# Editing a nanobody against a lysozyme inhibitor

The target is the membrane-bound lysozyme inhibitor of c-type lysozyme from Hyphomicrobiales.

Target sequence: MSFRLLSRLSTAVSLLLLPAIAEAKLARCFTTSDGYYDCDFRATDKDGSFEISAKRKPRYILVMEEPGLASAFVNLGTDRNVSLPGKFKRNKQDLACWFNDESRTRICAW

Starting nanobody, numbered sequentially along the chain: QVQLQESGGGLVQAGGSLRLSCAASGNIGSNYALGWYRQAPGKEREFVAGIYRGSTDYADSVKGRFTISRDNAKNTVYLQMNSLKPEDTAVYYCAAFDILTLKRYWGQGTQVTVSS

Computed backbone of the complex, before any changes:
Amino acid sequence: MSFRLLSRLSTAVSLLLLPAIAEAKLARCFTTSDGYYDCDFRATDKDGSFEISAKRKPRYILVMEEPGLASAFVNLGTDRNVSLPGKFKRNKQDLACWFNDESRTRICAW
Amino acid sequence: QVQLQESGGGLVQAGGSLRLSCAASGNIGSNYALGWYRQAPGKEREFVAGIYRGSTDYADSVKGRFTISRDNAKNTVYLQMNSLKPEDTAVYYCAAFDILTLKRYWGQGTQVTVSS
Repeated sequence: MSFRLLSRLSTAVSLLLLPAIAEAKLARCFTTSDGYYDCDFRATDKDGSFEISAKRKPRYILVMEEPGLASAFVNLGTDRNVSLPGKFKRNKQDLACWFNDESRTRICAW
Repeated sequence: QVQLQESGGGLVQAGGSLRLSCAASGNIGSNYALGWYRQAPGKEREFVAGIYRGSTDYADSVKGRFTISRDNAKNTVYLQMNSLKPEDTAVYYCAAFDILTLKRYWGQGTQVTVSS
């Protein structure tokens, strides 16, 4: 949900500066074990890191180490994230998909 | 492929104890995160307790009352439930998550009913 608050009258040169609120957005996800499913996507930084989540699915967190290369974590409902081994590389033919050559697993969010 | 079978559920009075067991068929090595989840009628399944390479985690609602443990020789995970409350009434499910393949396996569930 985004809004522009017009609370200040037009007397001042100041614009209302609202903090950016990161919102989860609806997406279509794929993981190797769960196939395709509807999910929530949330950007977690300005470098392309993100989370995906859905009811009854693990929450996955991808943290960019550099463009096109991410470390990944899974949250299984605890206060702790579990590191996934290996690295996820962005697929050049479908930029929404990330592939881990070590585990042969894929995570996508469109 | 992993199959999971829960046992140890039943009816118990509030304040009592139960121990749930989850026997795994197939090889569950150190790359599996194991856990217990529960689902009360009309509610979503929720996390209860987990164990991964010796580290344990608990939902706030059960912390201090429930203990998860694993016996690698028996390929079995346990949930010791003490000081049970009516709010603990649910179907309890065992789960195993393979960190390498991202596959999760579920048991069929065992009913726990706590009477007041």

All structures and changes in binding described here are computed predictions that no measurement has confirmed.

## Round 1

The binder takes serine in place of Leu100, a CDR3 residue that rests against the target's Pro85. Verdict on this edit?

Result: Predicted to be detrimental, so the starting design remains the parent sequence, on which the next edit is made. Ser100 only grazes the target's Pro85, Ser103 and Thr105. A small polar side chain probably cannot cover the proline ring as leucine does.

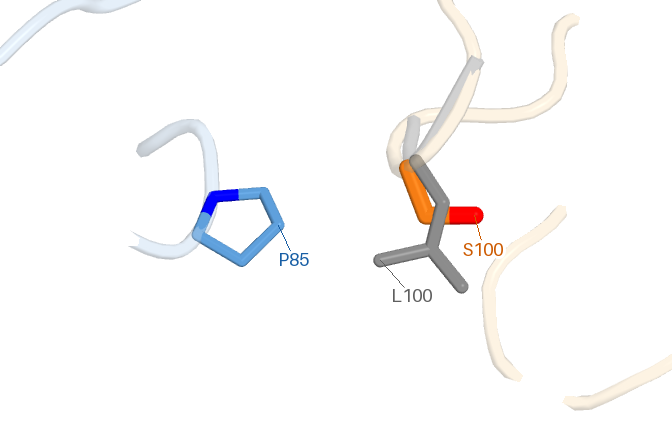
Serine in place of Leu100 near target Pro85, with the old side chain gray, the new one orange and the target blue. Dashes in these pictures mark polar contacts in a single prediction; the text counts only contacts that most of the models share.

## Round 2

Ile99 in CDR3 lies against the target's Val82 and Leu84. What's the verdict on tryptophan in place of Ile99?

Result: Strongly unfavourable, with much weaker predicted binding, and the edit is dropped. The complex cannot be modelled reliably, so the new contacts are unknown. The indole ring may be too bulky for the space isoleucine occupies.

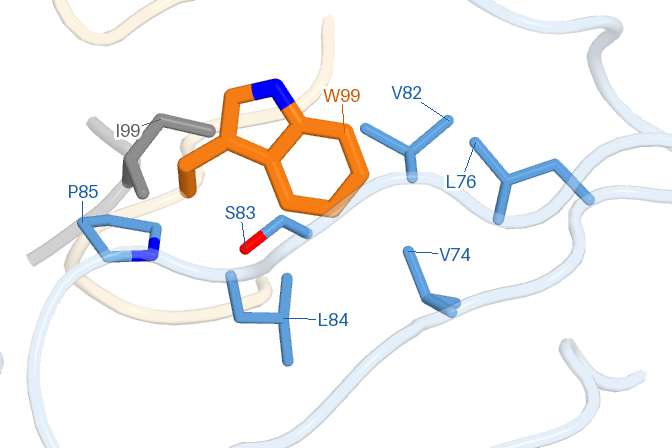
Tryptophan in place of Ile99, with target Val82, Leu84 and their neighbours.

## Round 3

Arg104 in CDR3 touches the target's Pro58 and hydrogen-bonds to the backbone of its Arg56. Assume glycine is introduced in place of Arg104. Is binding predicted to drop?

Result: Yes, it is predicted to drop sharply, and the parent sequence stays. No dependable binding arrangement emerges. Removing the side chain plausibly uncovers Pro58, and glycine may also loosen the loop.

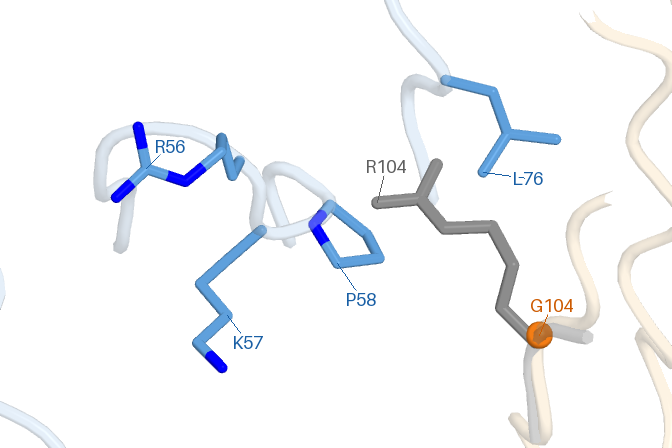
Glycine in place of Arg104, with target Arg56, Lys57, Pro58 and Leu76.

## Round 4

Ser55 in CDR2 makes only glancing contact with the target's Arg80. Verdict on glycine in place of Ser55?

Result: Predicted to be beneficial, and Gly55 enters the parent sequence. It has no lasting contact with the target, and binder Ile99 loses its packing against target Val82 and Leu84, so the contacts do not explain the gain. Glycine may let the CDR2 turn adopt a more comfortable shape.

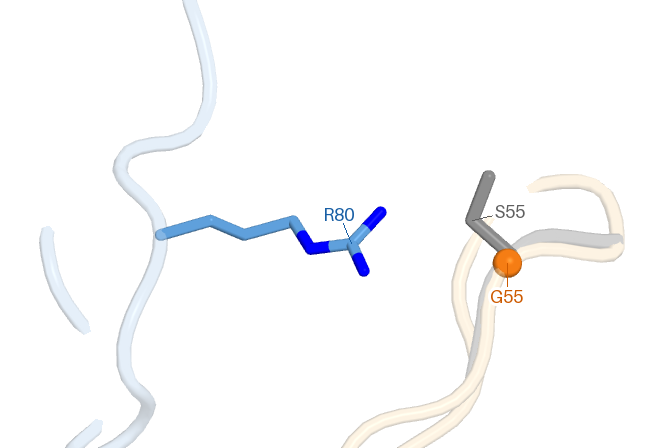
Glycine in place of Ser55, with target Arg80.

## Round 5

The binder's Leu100 still leans on the target's Pro85. What's the verdict on histidine in place of Leu100?

Result: Neutral. Predicted binding is about the same, and leucine stays. His100 also sits against Pro85, which suggests that a fairly polar ring can serve here if it reaches the proline.

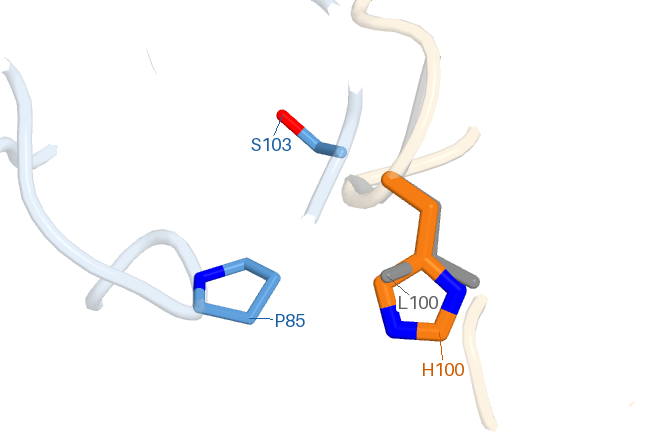
Histidine in place of Leu100, with target Pro85 and Ser103.

## Round 6

Assume the binder receives alanine in place of Gly55 and tyrosine in place of Thr101. Gly55 has no stable target contact, while Thr101 in CDR3 skims target Ser33 and Thr105. Is binding predicted to drop?

Result: Yes, it is predicted to drop, and neither edit is kept. Ala55 just brushes target Arg80, as Tyr101 does Thr32, Ser103 and Thr105. Binder Ile99 regains target Val82, and binder Leu102 gains a backbone-to-backbone hydrogen bond with Ser33 but loses target Ile107. Binder Lys103 comes away from Ser33. Losing glycine's flexibility could be the cost, but the two edits cannot be separated.

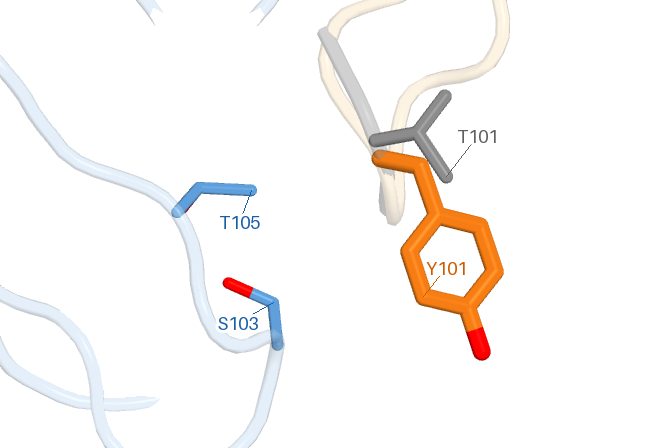
Tyrosine in place of Thr101, with target Ser103 and Thr105.

## Round 7

In the current parent sequence, Arg104 lies along the target's Pro58. Verdict on phenylalanine in place of Arg104?

Result: Detrimental in the prediction, so arginine remains. Phe104 touches both Pro58 and Leu76 of the target, so lost packing does not account for the decline. A rigid aromatic ring may fit this spot less well than an aliphatic chain.

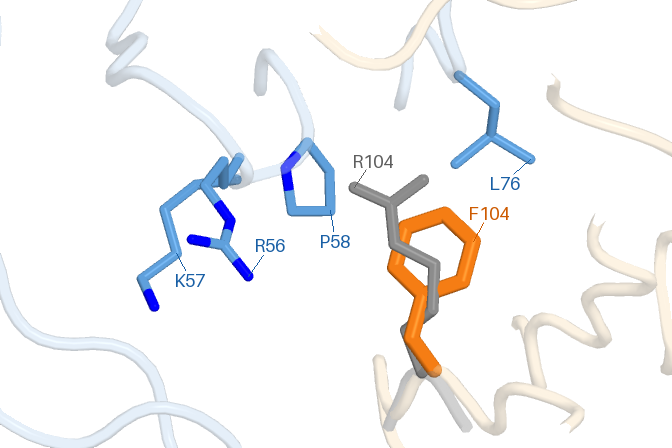
Phenylalanine in place of Arg104, with target Arg56, Lys57, Pro58 and Leu76.

## Round 8

Leu102 in CDR3 nestles among the target's Tyr60, Leu84, Thr105 and Ile107, and its backbone hydrogen-bonds to target Ser33. What's the verdict on tyrosine in place of Leu102?

Result: Unfavourable, with weaker predicted binding, and the edit is set aside. Tyr102 keeps most of these contacts but exchanges Ile107 for target Phe88. Binder Leu100 also loses target Pro85, and binder Lys103 loses Ser33. The larger ring probably displaces the surrounding loop.

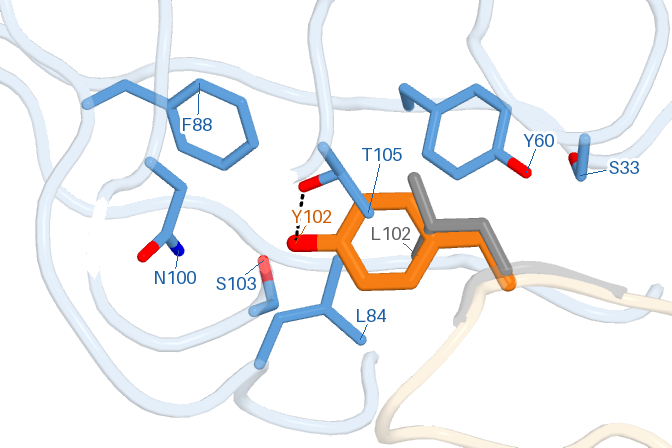
Tyrosine in place of Leu102, with target residues including Tyr60, Leu84, Phe88 and Thr105.

## Round 9

Assume isoleucine goes in place of Ala33 in CDR1, and glycine in place of Lys103 in CDR3. Ala33 scarcely reaches the target's Leu76, and Lys103 rests on the target's Ser33. Is binding predicted to drop?

Result: No, it is predicted to rise greatly, and both edits join the parent sequence. Ile33 presses against target Leu76 and Val82, Gly103 keeps only faint contact with Ser33, and binder Ile99 recovers target Leu84. Filling a hydrophobic gap is a plausible explanation, but glycine may also help CDR3 settle, and neither edit is tested alone.

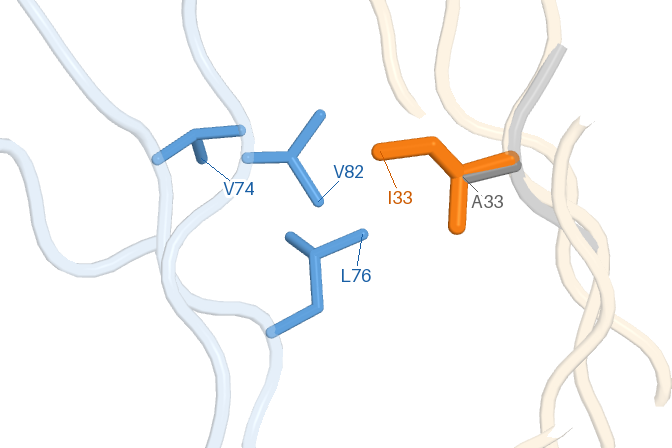
Isoleucine in place of Ala33, with target Val74, Leu76 and Val82.

## Round 10

Asp57 in CDR2 contacts the target's Thr78 and Arg80, forming a salt bridge with the latter, and binder Arg104 touches target Pro58. Verdict on serine in place of Asp57 together with isoleucine in place of Arg104?

Result: Predicted to be neutral, so the parent sequence is unchanged. Ser57 gives up the salt bridge and only grazes Thr78, while Ile104 holds on to Pro58. Backbone hydrogen bonds from CDR3 rearrange, and binder Glu44 and Leu100 lose their packing against target Lys55 and Pro85, respectively. Neither replaced charge seems essential, although opposing effects could be cancelling.

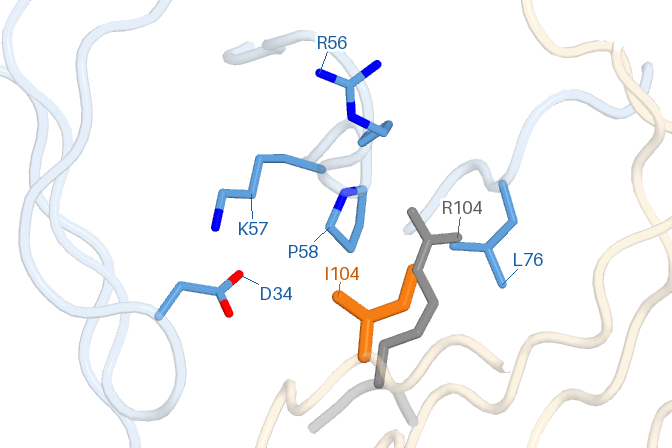
Isoleucine in place of Arg104, with target Pro58, Leu76 and nearby residues.

## Round 11

Phe97 in CDR3 covers the target's Pro58, Tyr60, Val74 and Leu76, while binder Thr101 lightly touches target Ser33 and Thr105. What's the verdict on tyrosine in place of Phe97 with alanine in place of Thr101?

Result: Neutral. Computed binding hardly changes, and the pair is not carried forward. Tyr97 keeps the ring's contacts and adds a hydrogen bond to Tyr60. Ala101 takes over the backbone bond to Ser33 from binder Leu102, and binder Arg104 loses Pro58. The preserved aromatic packing probably matters more than the added bond.

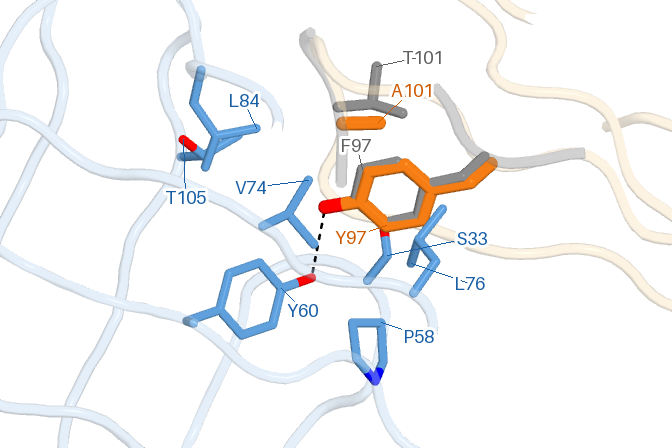
Tyrosine in place of Phe97 and alanine in place of Thr101, with target residues including Ser33, Pro58, Tyr60, Val74 and Leu76.

## Round 12

Assume asparagine is introduced in place of Asp57, the binder residue that lies against target Thr78 and pairs with the charge of target Arg80. Is binding predicted to drop?

Result: No, it is predicted to rise, and Asn57 enters the parent sequence. It rests on Arg80 without a salt bridge, while binder Glu44 and Phe47 lose packing against target Lys55 and Gly77, respectively. These contacts do not explain the gain. A neutral amide may be easier to bury than a carboxylate while still reaching Arg80, which serine does not.

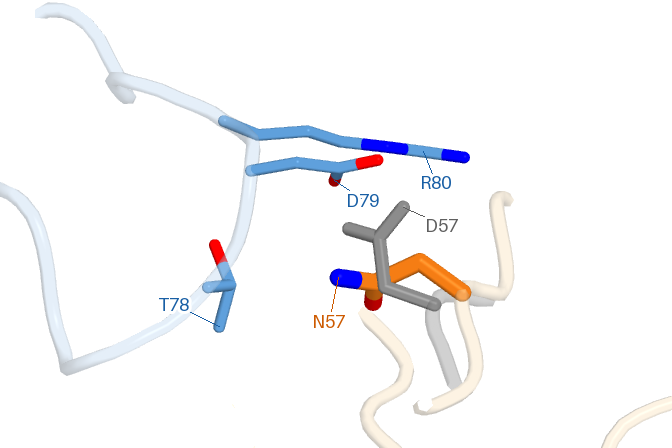
Asparagine in place of Asp57, with target Thr78, Asp79 and Arg80.

## Round 13

The binder's Leu100 continues to cover the target's Pro85. Verdict on proline in place of Leu100?

Result: Predicted to be detrimental, and leucine is retained. Pro100 loses Pro85 and merely skims target Ser103 and Thr105. Like serine, it probably lacks the reach, and it may also constrain the backbone.

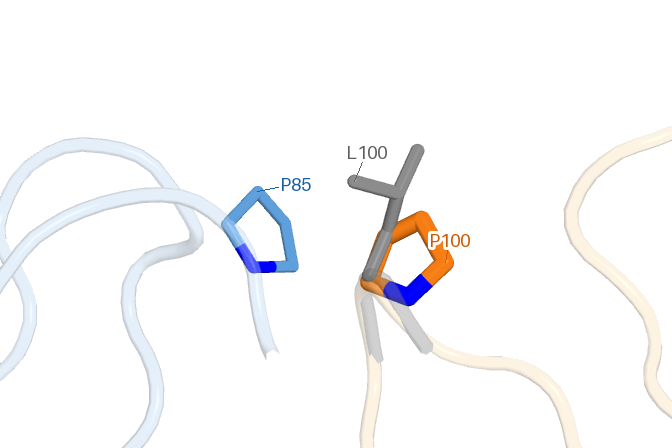
Proline in place of Leu100, with target Pro85.

## Round 14

Binder Leu102 sits among the target's Tyr60, Leu84, Thr105 and Ile107, with its backbone bonded to target Ser33. What's the verdict on glutamine in place of Leu102?

Result: Very unfavourable, with far weaker predicted binding, so the edit is discarded. Gln102 adds a hydrogen bond to Thr105 and keeps the other contacts except Ile107, while binder Ile99 loses Leu84. The new bond probably cannot repay the cost of burying a polar amide in a largely hydrophobic pocket.

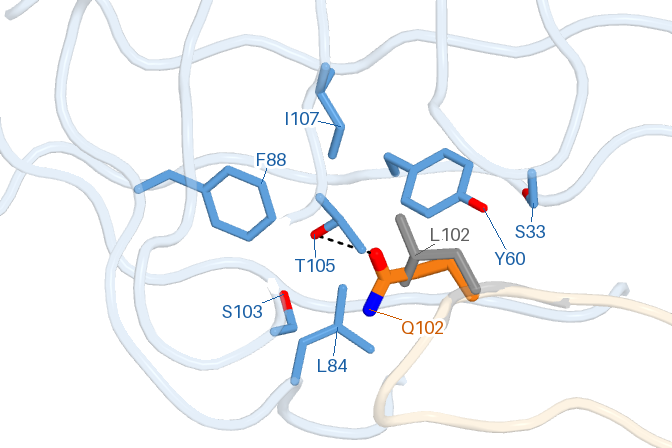
Glutamine in place of Leu102, with target residues including Tyr60, Leu84, Thr105 and Ile107.

## Round 15

Assume the binder carries isoleucine in place of Leu100, whose partner on the target is Pro85. Is binding predicted to drop?

Result: No, it is predicted to stay level, and the parent sequence stands. Ile100 contacts Pro85 and also target Ser103. As with histidine, keeping the proline covered appears to be enough.

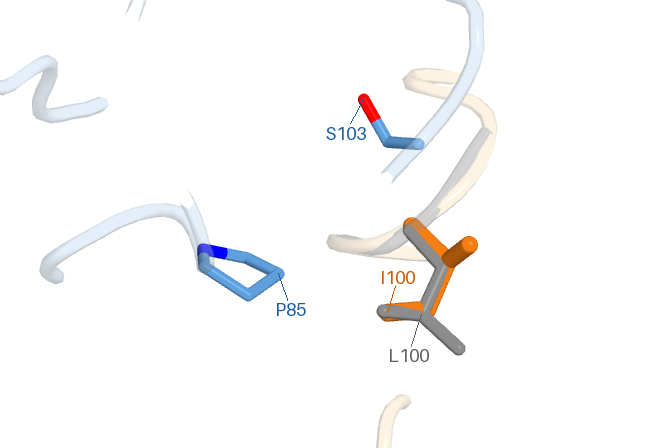
Isoleucine in place of Leu100, with target Pro85 and Ser103.

## Round 16

The ring of binder Phe97 spans the target's Pro58, Tyr60, Val74 and Leu76. Verdict on leucine in place of Phe97?

Result: Predicted to be highly detrimental, so phenylalanine stays. Leu97 keeps Val74 and Leu76 but misses Pro58 and Tyr60, and binder Asn57 loses target Arg80. Hydrophobicity alone seems insufficient, as this patch probably needs the breadth of an aromatic ring.

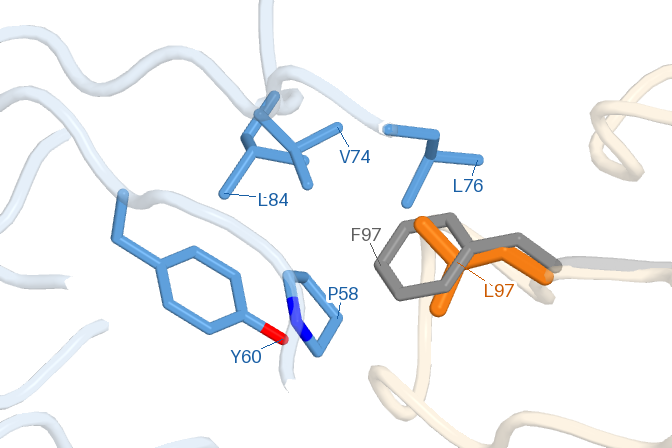
Leucine in place of Phe97, with target Pro58, Tyr60, Val74, Leu76 and Leu84.

## Round 17

Binder Ile33 contacts the target's Leu76 and Val82, and binder Phe97 contacts its Pro58, Tyr60, Val74 and Leu76. What's the verdict on tyrosine in place of Ile33 with glycine in place of Phe97?

Result: Strongly unfavourable, with much weaker computed binding, and both edits are dropped. The binder cannot be placed on the target with any certainty. Losing the ring at position 97 is a likely cause, given round 16, though crowding by Tyr33 may contribute.

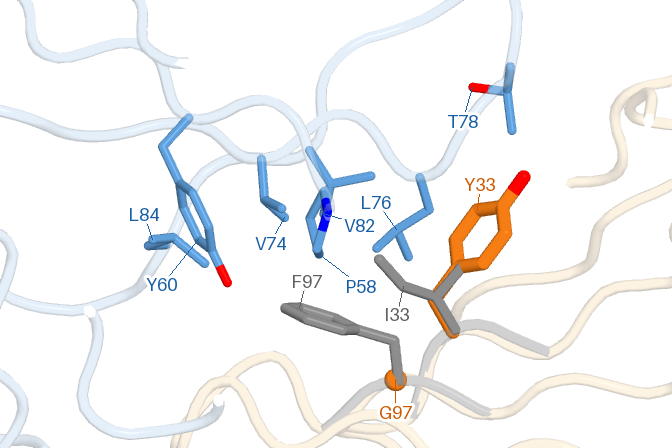
Tyrosine in place of Ile33 and glycine in place of Phe97, with target residues including Pro58, Tyr60, Leu76 and Val82.

## Round 18

Binder Arg104 now lies against both Pro58 and Leu76 of the target. Assume methionine is introduced in place of Arg104. Is binding predicted to drop?

Result: No, it is predicted to stay level, and arginine is kept. Met104 preserves both contacts, although binder Arg45 comes near the like-charged target Arg56 and binder Leu102 loses its backbone bond to target Ser33. Arginine's aliphatic stem thus seems to matter more than its charge.

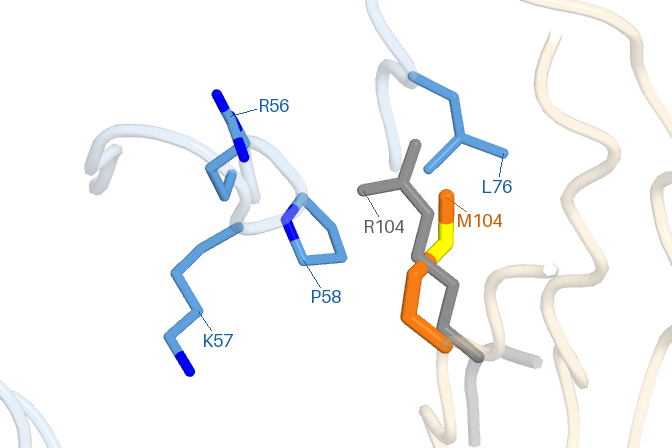
Methionine in place of Arg104, with target Arg56, Lys57, Pro58 and Leu76.

## What this target wants from a binder

The best design is the one from round 12, which carries Ile33, Gly55, Asn57 and Gly103. Its interface is modelled with confidence, and it is predicted to bind far better than the starting nanobody.

Final sequence: QVQLQESGGGLVQAGGSLRLSCAASGNIGSNYILGWYRQAPGKEREFVAGIYRGGTNYADSVKGRFTISRDNAKNTVYLQMNSLKPEDTAVYYCAAFDILTLGRYWGQGTQVTVSS

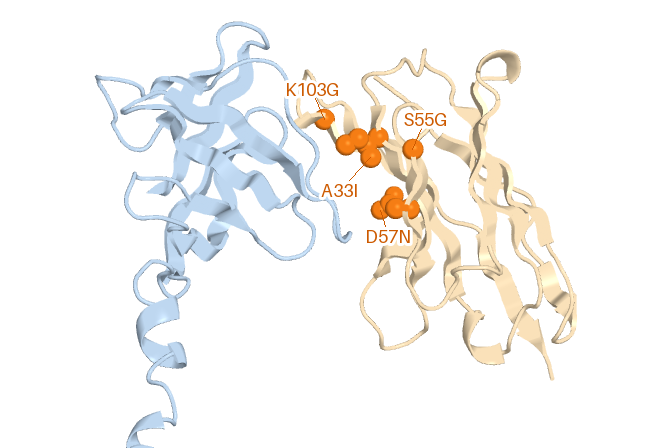
The final complex, with the target pale blue, the binder pale orange and the side chains that differ from the start as orange spheres.

The predictions favour a mainly hydrophobic interface built around CDR3. Binder position 97 needs an aromatic ring across target Pro58, Tyr60, Val74 and Leu76. Position 102 does best with leucine among target Tyr60, Leu84, Thr105 and Ile107. Position 100 accepts leucine, isoleucine or histidine, all of which reach target Pro85, and position 104 suits a sizeable non-aromatic chain beside Pro58, charged or not.

The predictions also favour Ile33 against target Leu76 and Val82 in combination with Gly103, along with glycine at 55 and asparagine at 57 beside target Arg80. Binder Tyr37, Glu44, Phe47, Tyr52 and Thr56 supply further modelled contacts, but their preferences are untested.

The edits predicted to be worth avoiding are tryptophan at 99, serine or proline at 100, glutamine or tyrosine at 102, glycine or phenylalanine at 104, and removal of the ring at 97. Across these designs, well-fitted nonpolar packing appears to count for more than an extra hydrogen bond or salt bridge.